# Fitting a nanobody to the helices and strands of barstar

How does a binder grip a surface where charged side chains sit beside greasy ones? Nonpolar groups gain from being covered, while charged and polar groups need new partners when they lose their water. That is the problem posed by this site on barstar, a barnase inhibitor, here from Pseudonocardiaceae.

Target sequence: MPADDQVDAVVDEVKARGAFPHVLDGSQVRDKVGALEAISAALSFPDYFGGNLDALYDCLRDLSWLQAGEHVLIWVGAEGLRAADPKAFSAIEGTLRDACEAANVARPLSVVFTD

Starting nanobody sequence: EVQLLESGGGEVQPGGSLRLSCAASGFTFSDYTMSWYRQAPGKQREWVSTILIGGWDNYAESVKGRFTISRDNAKNTLYLQMSSLRAEDTAVYYCAASLLQLVGLRGPPESWMDYWGQGTLVTVKP

Here is the predicted structure of the unmutated complex.
């Protein structure tokens, strides 16, 4: 399936279940700093975001600046970071997973990785 | 052609155990998220468990602590070890595969599955 068609289908399904999609364009993300900036932009992190993994975790567990309800981060082209900096990808994936598991009841987070 | 073939279903007494297998062919198994779903007679199909390509697993609340999902990429096989079985576990169990990797507390929507098996029946006697 072409990547653009898959993203549209994922966005449509997220909306259909009453959740809020947040698309992260991963096409130029190649390292940890770029990934943190892209996640921050996709989820509209506040200006106090410190740009590190601990700060990422704290913001992902909070999400109080977003509407109540489920939020889905859709990381398009995630293989780009995995290939360029596998250690950074593993660390960010772990932080995303930990935040999802500690989910805010009012604003549960899910993450979809696509190619 | 893609095939997902479940096996290991059967009759079991309450408190018993079963191990389901799903043999996969026709696609690169290690690139896919693998899931189990189940459908009791007259009910909607429901998510049971998912294992991601990195081996990270998650479970529906109703089966946590009793079921264990696992995969063997060398054998292209998905497993579900079921223990402490109850009457409400009676269902047809389906394996399913998706290229999408979902991290979250809820299971993937059925519409995200690229491939489905035909199912294997598990009956827990009253």
């Amino acid at each position: 399936m072409p990547a653009d068609d898959q993203v549209d289908a994922v966005v449509d399904e997220v909306k259909a279940r009453g959740a809020f999609p947040h698309v992260l364009d991963g096409s130029q993300v190649r390292d940890k700093v770029g990934a943190l900036e892209a996640i921050s932009a996709a989820l509209s992190f506040p200006d106090y975001f410190g740009g590190n993994l601990d700060a990422l975790y704290d913001c992902l567990r909070d999400l109080s600046w977003l509407q109540a309800g489920e939020h889905v981060l859709i990381w398009v082209g995630a293989e780009g970071l995995r290939a360029a900096d596998p250690k950074a990808f593993s660390a960010i994936e772990g932080t995303l997973r930990d935040a999802c598991e500690a989910a805010n009841v009012a604003r549960p987070l899910s993450v979809v990785f696509t190619d | 052609e893609v095939q997902l073939l479940e096996s290991g279903g059967g009759e079991v007494q309450p408190g018993g155990s079963l191990r389901l297998s799903c043999a996969a062919s026709g696609f690169t198994f290690s690139d896919y998220t693998m899931s189990w779903y189940r459908q009791a007679p007259g009910k909607q199909r429901e998510w049971v468990s998912t294992i991601l390509i990195g081996g990270w697993d998650n479970y529906a609340e109703s089966v946590k602590g009793r079921f264990t999902i696992s995969r063997d990429n060398a054998k292209n096989t998905l497993y579900l070890q079921m223990s402490s079985l109850r009457a409400e576990d009676t269902a047809v169990y389906y394996c399913a595969a998706s290229l999408l990797q979902l991290v979250g507390l809820r299971g993937p929507p059925e519409s995200w599955m690229d491939y489905w098996g035909q199912g294997t029946l598990v009956t827990v006697k009253p």

Every structure and outcome here reflects a prediction model's view of the interface, not a laboratory measurement. Substitutions are always in the binder, whose recognition loops are CDR1, CDR2 and CDR3. Each variant is made from, and compared with, the best design so far, called the working design.

## CDR3 across the helices and strands

Is Trp112 to Val, in CDR3, an improvement over the starting design? No, it is predicted to be a step backward. The tryptophan lies against target Val10, Glu13 and Val112, spanning a helix and a strand, whereas the variant has no reliable placement on the target. Valine is also hydrophobic, but probably too small to cover that span.

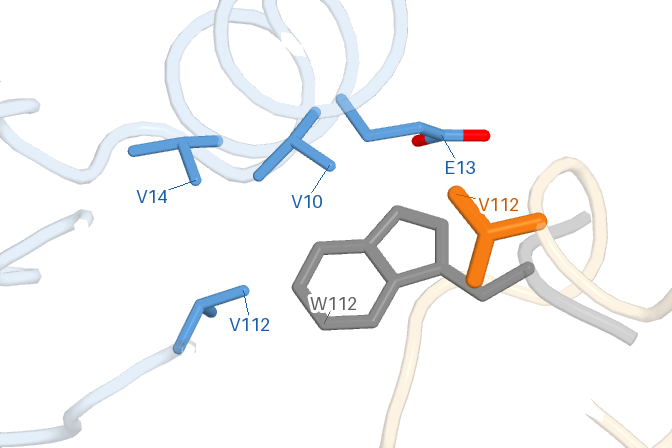
Trp112 to Val, with the old side chain in gray, the new one in orange, and target Val10, Glu13, Val14 and Val112 in blue. Dashes in these pictures mark polar contacts in a single prediction; the text goes by what most predictions agree on, which may be fewer bonds.

What is Gly104 to Asn likely to do to binding? The prediction is that it diminishes it. This CDR3 glycine only grazes target Cys100, Leu109 and Ser110, and the variant's position is uncertain. Such light contacts explain little, though the loop may need glycine's small size or backbone freedom.

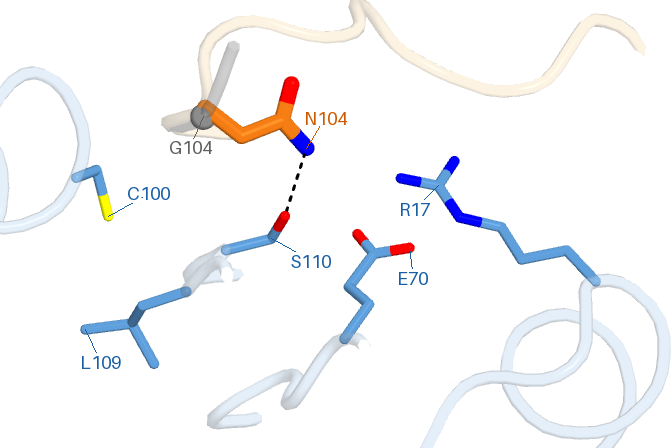
Gly104 to Asn, with target Cys100, Leu109 and Ser110.

Is binding gained or reduced with Val103 to Gln? Predicted binding is greatly reduced. This CDR3 valine rests against target Arg97 and Cys100 while its backbone hydrogen-bonds to that of target Val111. The variant cannot be placed with confidence, perhaps because glutamine brings a polar amide into a spot that suits hydrocarbon.

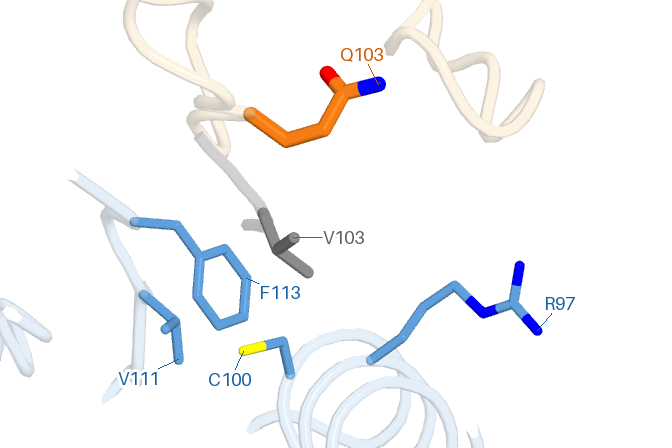
Val103 to Gln, overlaid on the earlier design's pose, with target Arg97, Cys100, Val111 and Phe113.

## CDR2 and CDR3 beside the charged helices

Does a variant with Trp56 to Ser and Arg106 to Trp retain less affinity than the working design? Yes, it is predicted to retain far less. In CDR2, Trp56 covers target Arg97 and Glu101. In CDR3, Arg106 forms a salt bridge with target Glu70 and lies against target Arg17 despite their like charges. No dependable complex emerges for the variant, and the lost ring, the lost charge or both could be responsible.

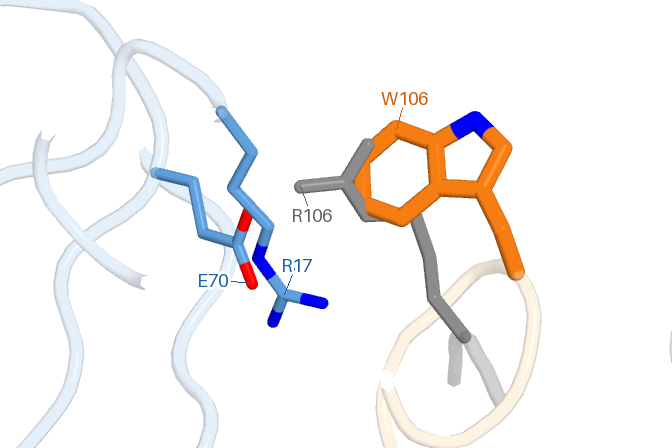
Arg106 to Trp, overlaid on the earlier design's pose, with target Arg17 and Glu70.

Can you tell whether Trp56 to Tyr with Leu102 to Tyr improves affinity? Yes, computed affinity improves, and both substitutions enter the working design. Tyr56 still lies against target Arg97 and Glu101, and adds a hydrogen bond to the glutamate. In CDR3, Leu102 only brushes target Ser110, Val111 and Val112, whereas Tyr102 presses against Ser110 and hydrogen-bonds to it. A ring tipped with a hydroxyl plausibly suits these partly polar surfaces, but neither substitution can be credited alone.

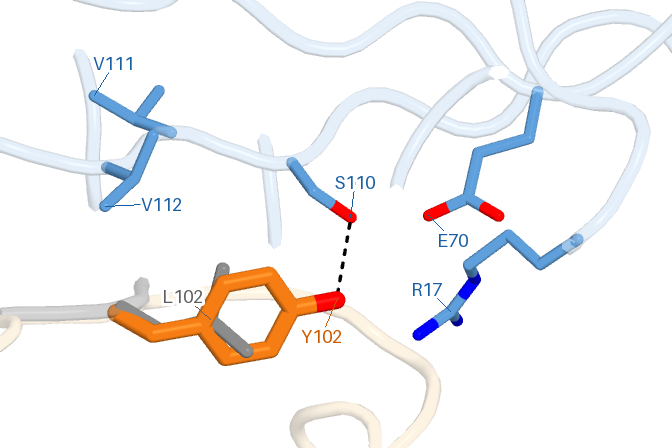
Leu102 to Tyr, with target Arg17, Ser110, Val111 and Val112.

Does Tyr56 to Gly with Leu100 to Val weaken or strengthen binding? It strengthens predicted binding, and both are carried forward. Gly56 gives up the hydrogen bond to target Glu101 and only skims Glu93 and Arg97. In CDR3, Leu100 meets target Gln6, Val10, Val112 and Thr114, while Val100 keeps just Gln6. Binder Ser111 also loses its hydrogen bond to target Glu13.

The gains lie elsewhere in CDR2: Leu52 settles against target Glu93, Ile53 meets target Arg82, and Asn58 hydrogen-bonds to target Glu101. Trimming side chains may let their neighbors sit closer.

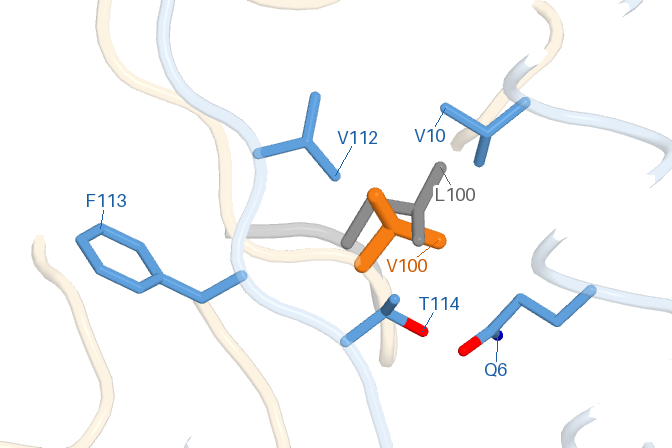
Leu100 to Val, with target Gln6, Val10, Val112 and Thr114.

Is Gly56 to Asn with Ser98 to Gly an improvement over the working design? No, the prediction is a large step backward. Asn56 turns a faint contact with target Glu93 into a hydrogen bond, but target Glu101 loses its hydrogen bond with binder Asn58 and its salt bridge with binder Lys64. Position 98, in CDR3, has no lasting target contact either way, though glycine could loosen the loop. A new hydrogen bond has to be weighed against losses elsewhere.

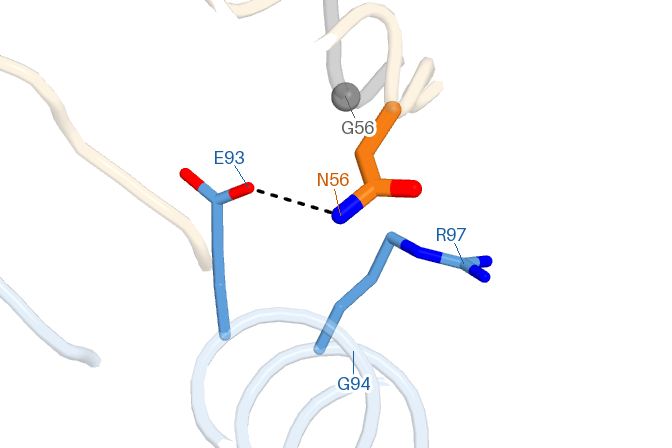
Gly56 to Asn, with target Glu93, Gly94 and Arg97.

What are Asn58 to Lys and Val100 to Arg likely to do together? They are expected to diminish binding sharply. Asn58 hydrogen-bonds to target Glu101 and Val100 rests on target Gln6, but the variant finds no convincing position. Lysine near a glutamate looks attractive, yet either long, charged side chain may fit poorly on a surface that also carries arginines.

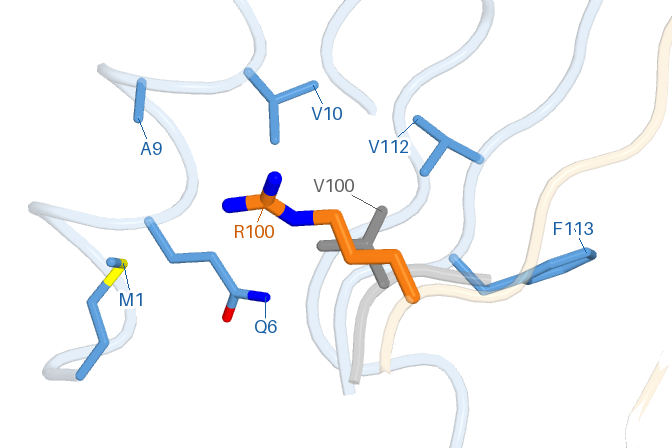
Val100 to Arg, with target Gln6, Ala9, Val10 and Val112.

Is binding gained or reduced with Gly56 to Tyr and Leu105 to Arg? Modelled binding is reduced. Tyr56 leans on target Arg97, but binder Leu52 leaves target Glu93 and binder Asn58 loses its bond to target Glu101. In CDR3, Leu105 sits against target Glu101 and Ala103, whereas arginine only skims that region. Bulk at position 56 may displace its neighbors, although the lost leucine packing could matter as much.

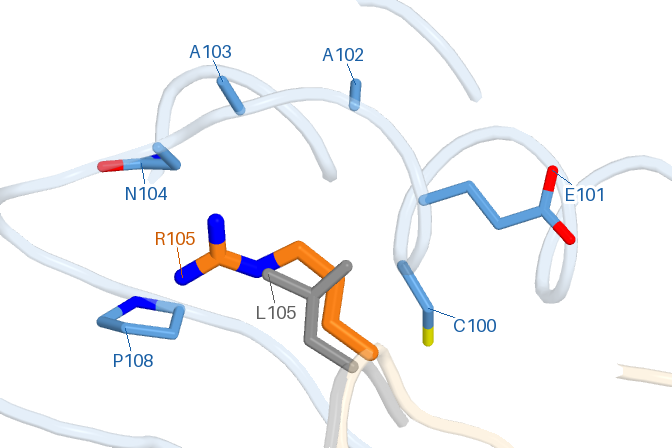
Leu105 to Arg, with target Cys100, Glu101, Ala103 and Pro108.

## CDR1

Does the Thr33 to Ser variant retain less affinity than the working design? No, it is predicted to hold more, and it becomes the working design. Neither residue at this CDR1 position keeps in contact with the target, so the contacts do not explain the gain. Removing a methyl group might subtly alter how the binder's loops settle.

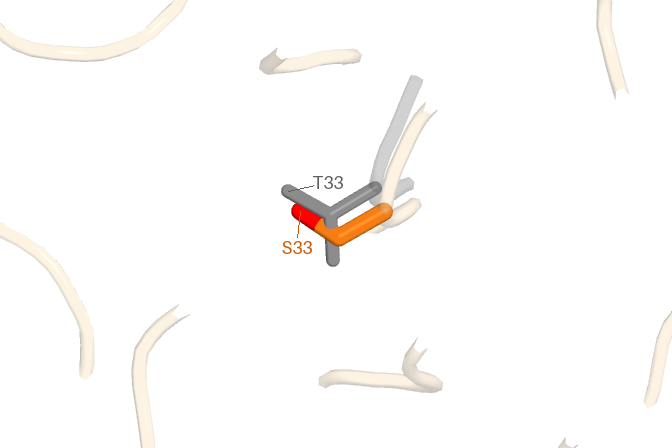
Thr33 to Ser, with no target residue near enough to be drawn.

## The strand pairing and its surroundings

Would you say that Gly56 to His with Tyr102 to Phe improves affinity? No, computed affinity drops steeply. His56 hydrogen-bonds to target Glu93 and Arg97, which glycine hardly reaches. In the working design, Tyr102 now hydrogen-bonds to target Arg17 as well as Ser110; phenylalanine lies against target Ser110 and Val112 but lacks the hydroxyl for those bonds. Binder Val100 also parts from target Gln6. The missing hydroxyl, the added bulk or both may be at fault.

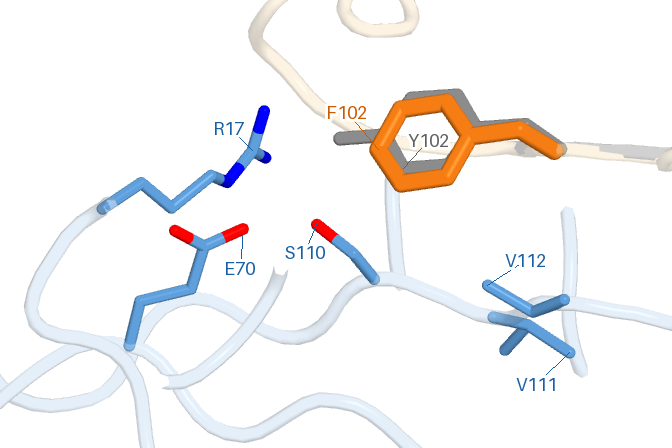
Tyr102 to Phe, with target Arg17, Ser110 and Val112.

Does Val103 to Phe weaken or strengthen binding? It weakens predicted binding. The backbone bond to target Val111 survives, and the ring extends beyond target Arg97 and Cys100 to Glu93, Leu96, Val111 and Phe113. Binder Pro109 also gains contact with target Glu13. These additions do not account for the decline, although fitting a large ring beside paired backbones may introduce strain.

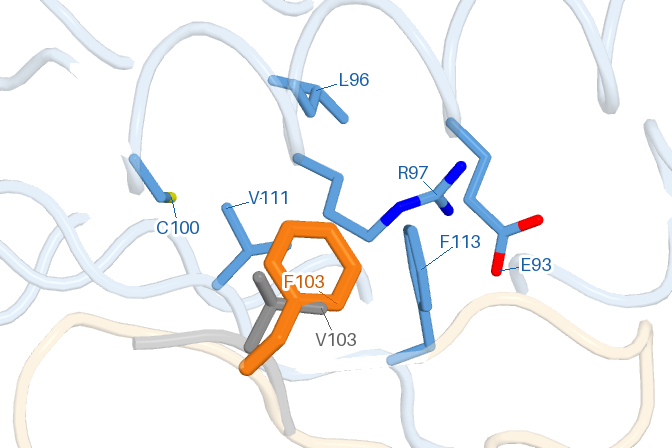
Val103 to Phe, with target Leu96, Arg97, Cys100, Val111 and Phe113.

Is Asn58 to Met with Val100 to Phe an improvement? No, it is a step backward in predicted binding. Asn58 by now only grazes target Glu101, and methionine instead lies against target Arg97. Phe100 keeps target Gln6 and adds Val10, Val112 and Thr114, while binder Trp112 gains a hydrogen bond to target Glu13. Again, broader contact comes with a poorer result, and the cause is unclear.

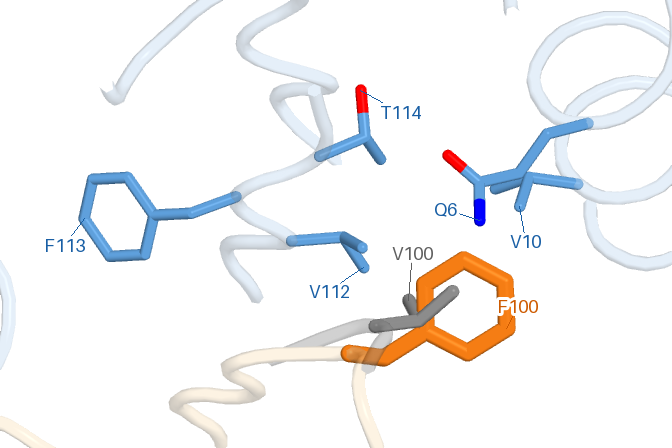
Val100 to Phe, with target Gln6, Val10, Val112 and Thr114.

What is Leu105 to Ile likely to do to binding? Likely nothing: the prediction is about the same, and the working design keeps leucine. Leu105 rests on target Ala103, whereas isoleucine just brushes target Cys100. That particular contact seems dispensable when the replacement is similarly sized and nonpolar.

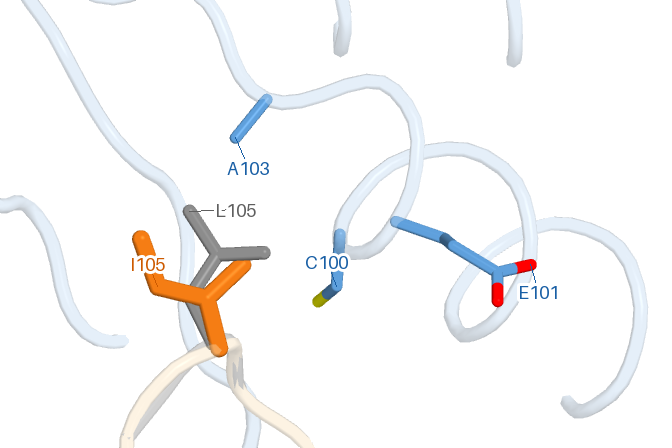
Leu105 to Ile, with target Cys100, Glu101 and Ala103.

Is binding gained or reduced with Ile53 to Tyr and Ser111 to Tyr? It is predicted to be much reduced. In CDR2, Tyr53 keeps isoleucine's contact with target Arg82 and adds Phe89. In CDR3, position 111 scarcely meets target Glu13 with either side chain. Nothing in these contacts explains so large a loss, though either ring might disturb its own loop.

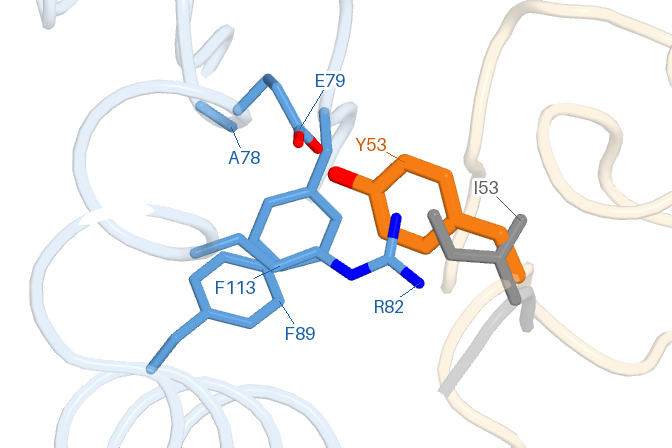
Ile53 to Tyr, with target Glu79, Arg82 and Phe89.

Does a variant with Ile53 to Leu and Tyr102 to Arg retain less affinity? Yes, far less is predicted, and the binder sits differently on the target. Position 53 trades target Arg82 for faint contact with Ser44 and Leu66. Position 102 gives up its hydrogen bonds to target Arg17 and Ser110 and meets Val23 instead. Repulsion between the new arginine and target Arg17 could disfavor the original arrangement, but the leucine may also contribute.

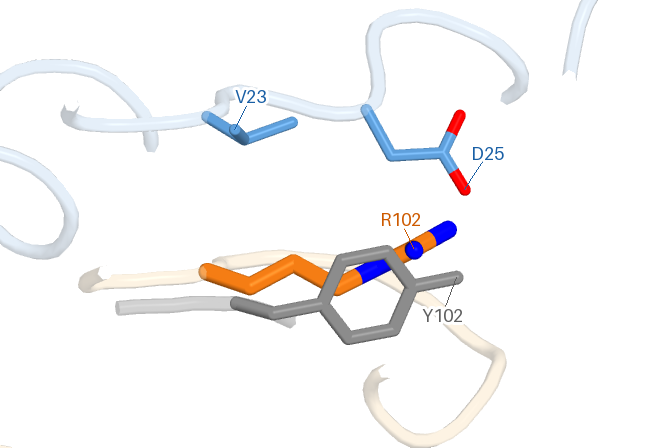
Tyr102 to Arg, with the old binder overlaid on the new pose near target Val23 and Asp25.

## The whole interface

The best design overall carries Thr33 to Ser, Trp56 to Gly, Leu100 to Val and Leu102 to Tyr. Its predicted binding is far better than that of the start, and its interface is modelled with confidence.

Final sequence: EVQLLESGGGEVQPGGSLRLSCAASGFTFSDYSMSWYRQAPGKQREWVSTILIGGGDNYAESVKGRFTISRDNAKNTLYLQMSSLRAEDTAVYYCAASLVQYVGLRGPPESWMDYWGQGTLVTVKP

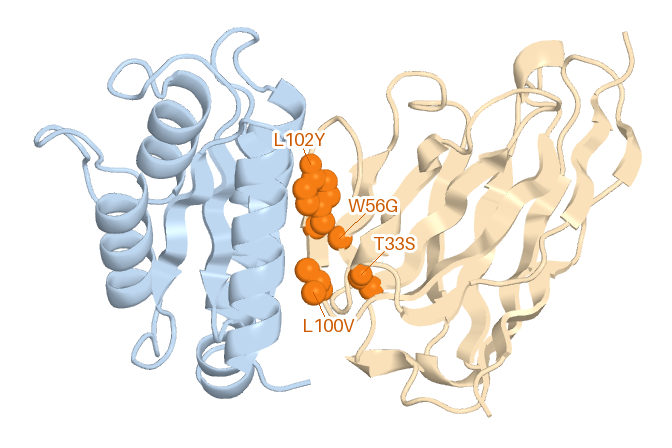
The final complex, with the target in pale blue, the binder in pale orange and the side chains that differ from the start as orange spheres.

The predictions favor a CDR3 that pairs with the target's strand, through backbone hydrogen bonds from binder Gln101 to target Phe113 and from binder Val103 to target Val111. Single substitutions give the clearest preferences around this pairing: compact, nonpolar valine at binder position 103, glycine at 104 and a broad tryptophan at 112. Position 105 accepts leucine or isoleucine, and away from the contact surface serine is preferred to threonine at 33.

The other preferences rest on paired substitutions and are less certain. The predictions favor tyrosine at 102, with a hydroxyl for target Arg17 and Ser110, arginine at 106 for target Glu70, and valine at 100 beside target Gln6. In CDR2 they favor glycine at 56, with Leu52 and Ile53 reaching target Glu93 and Arg82.

They argue against new positive charges at binder positions 58, 100, 102 and 105, and against adding large rings merely to cover more surface. What they reward on this target appears to be side chains that fit their own places while leaving neighboring contacts intact.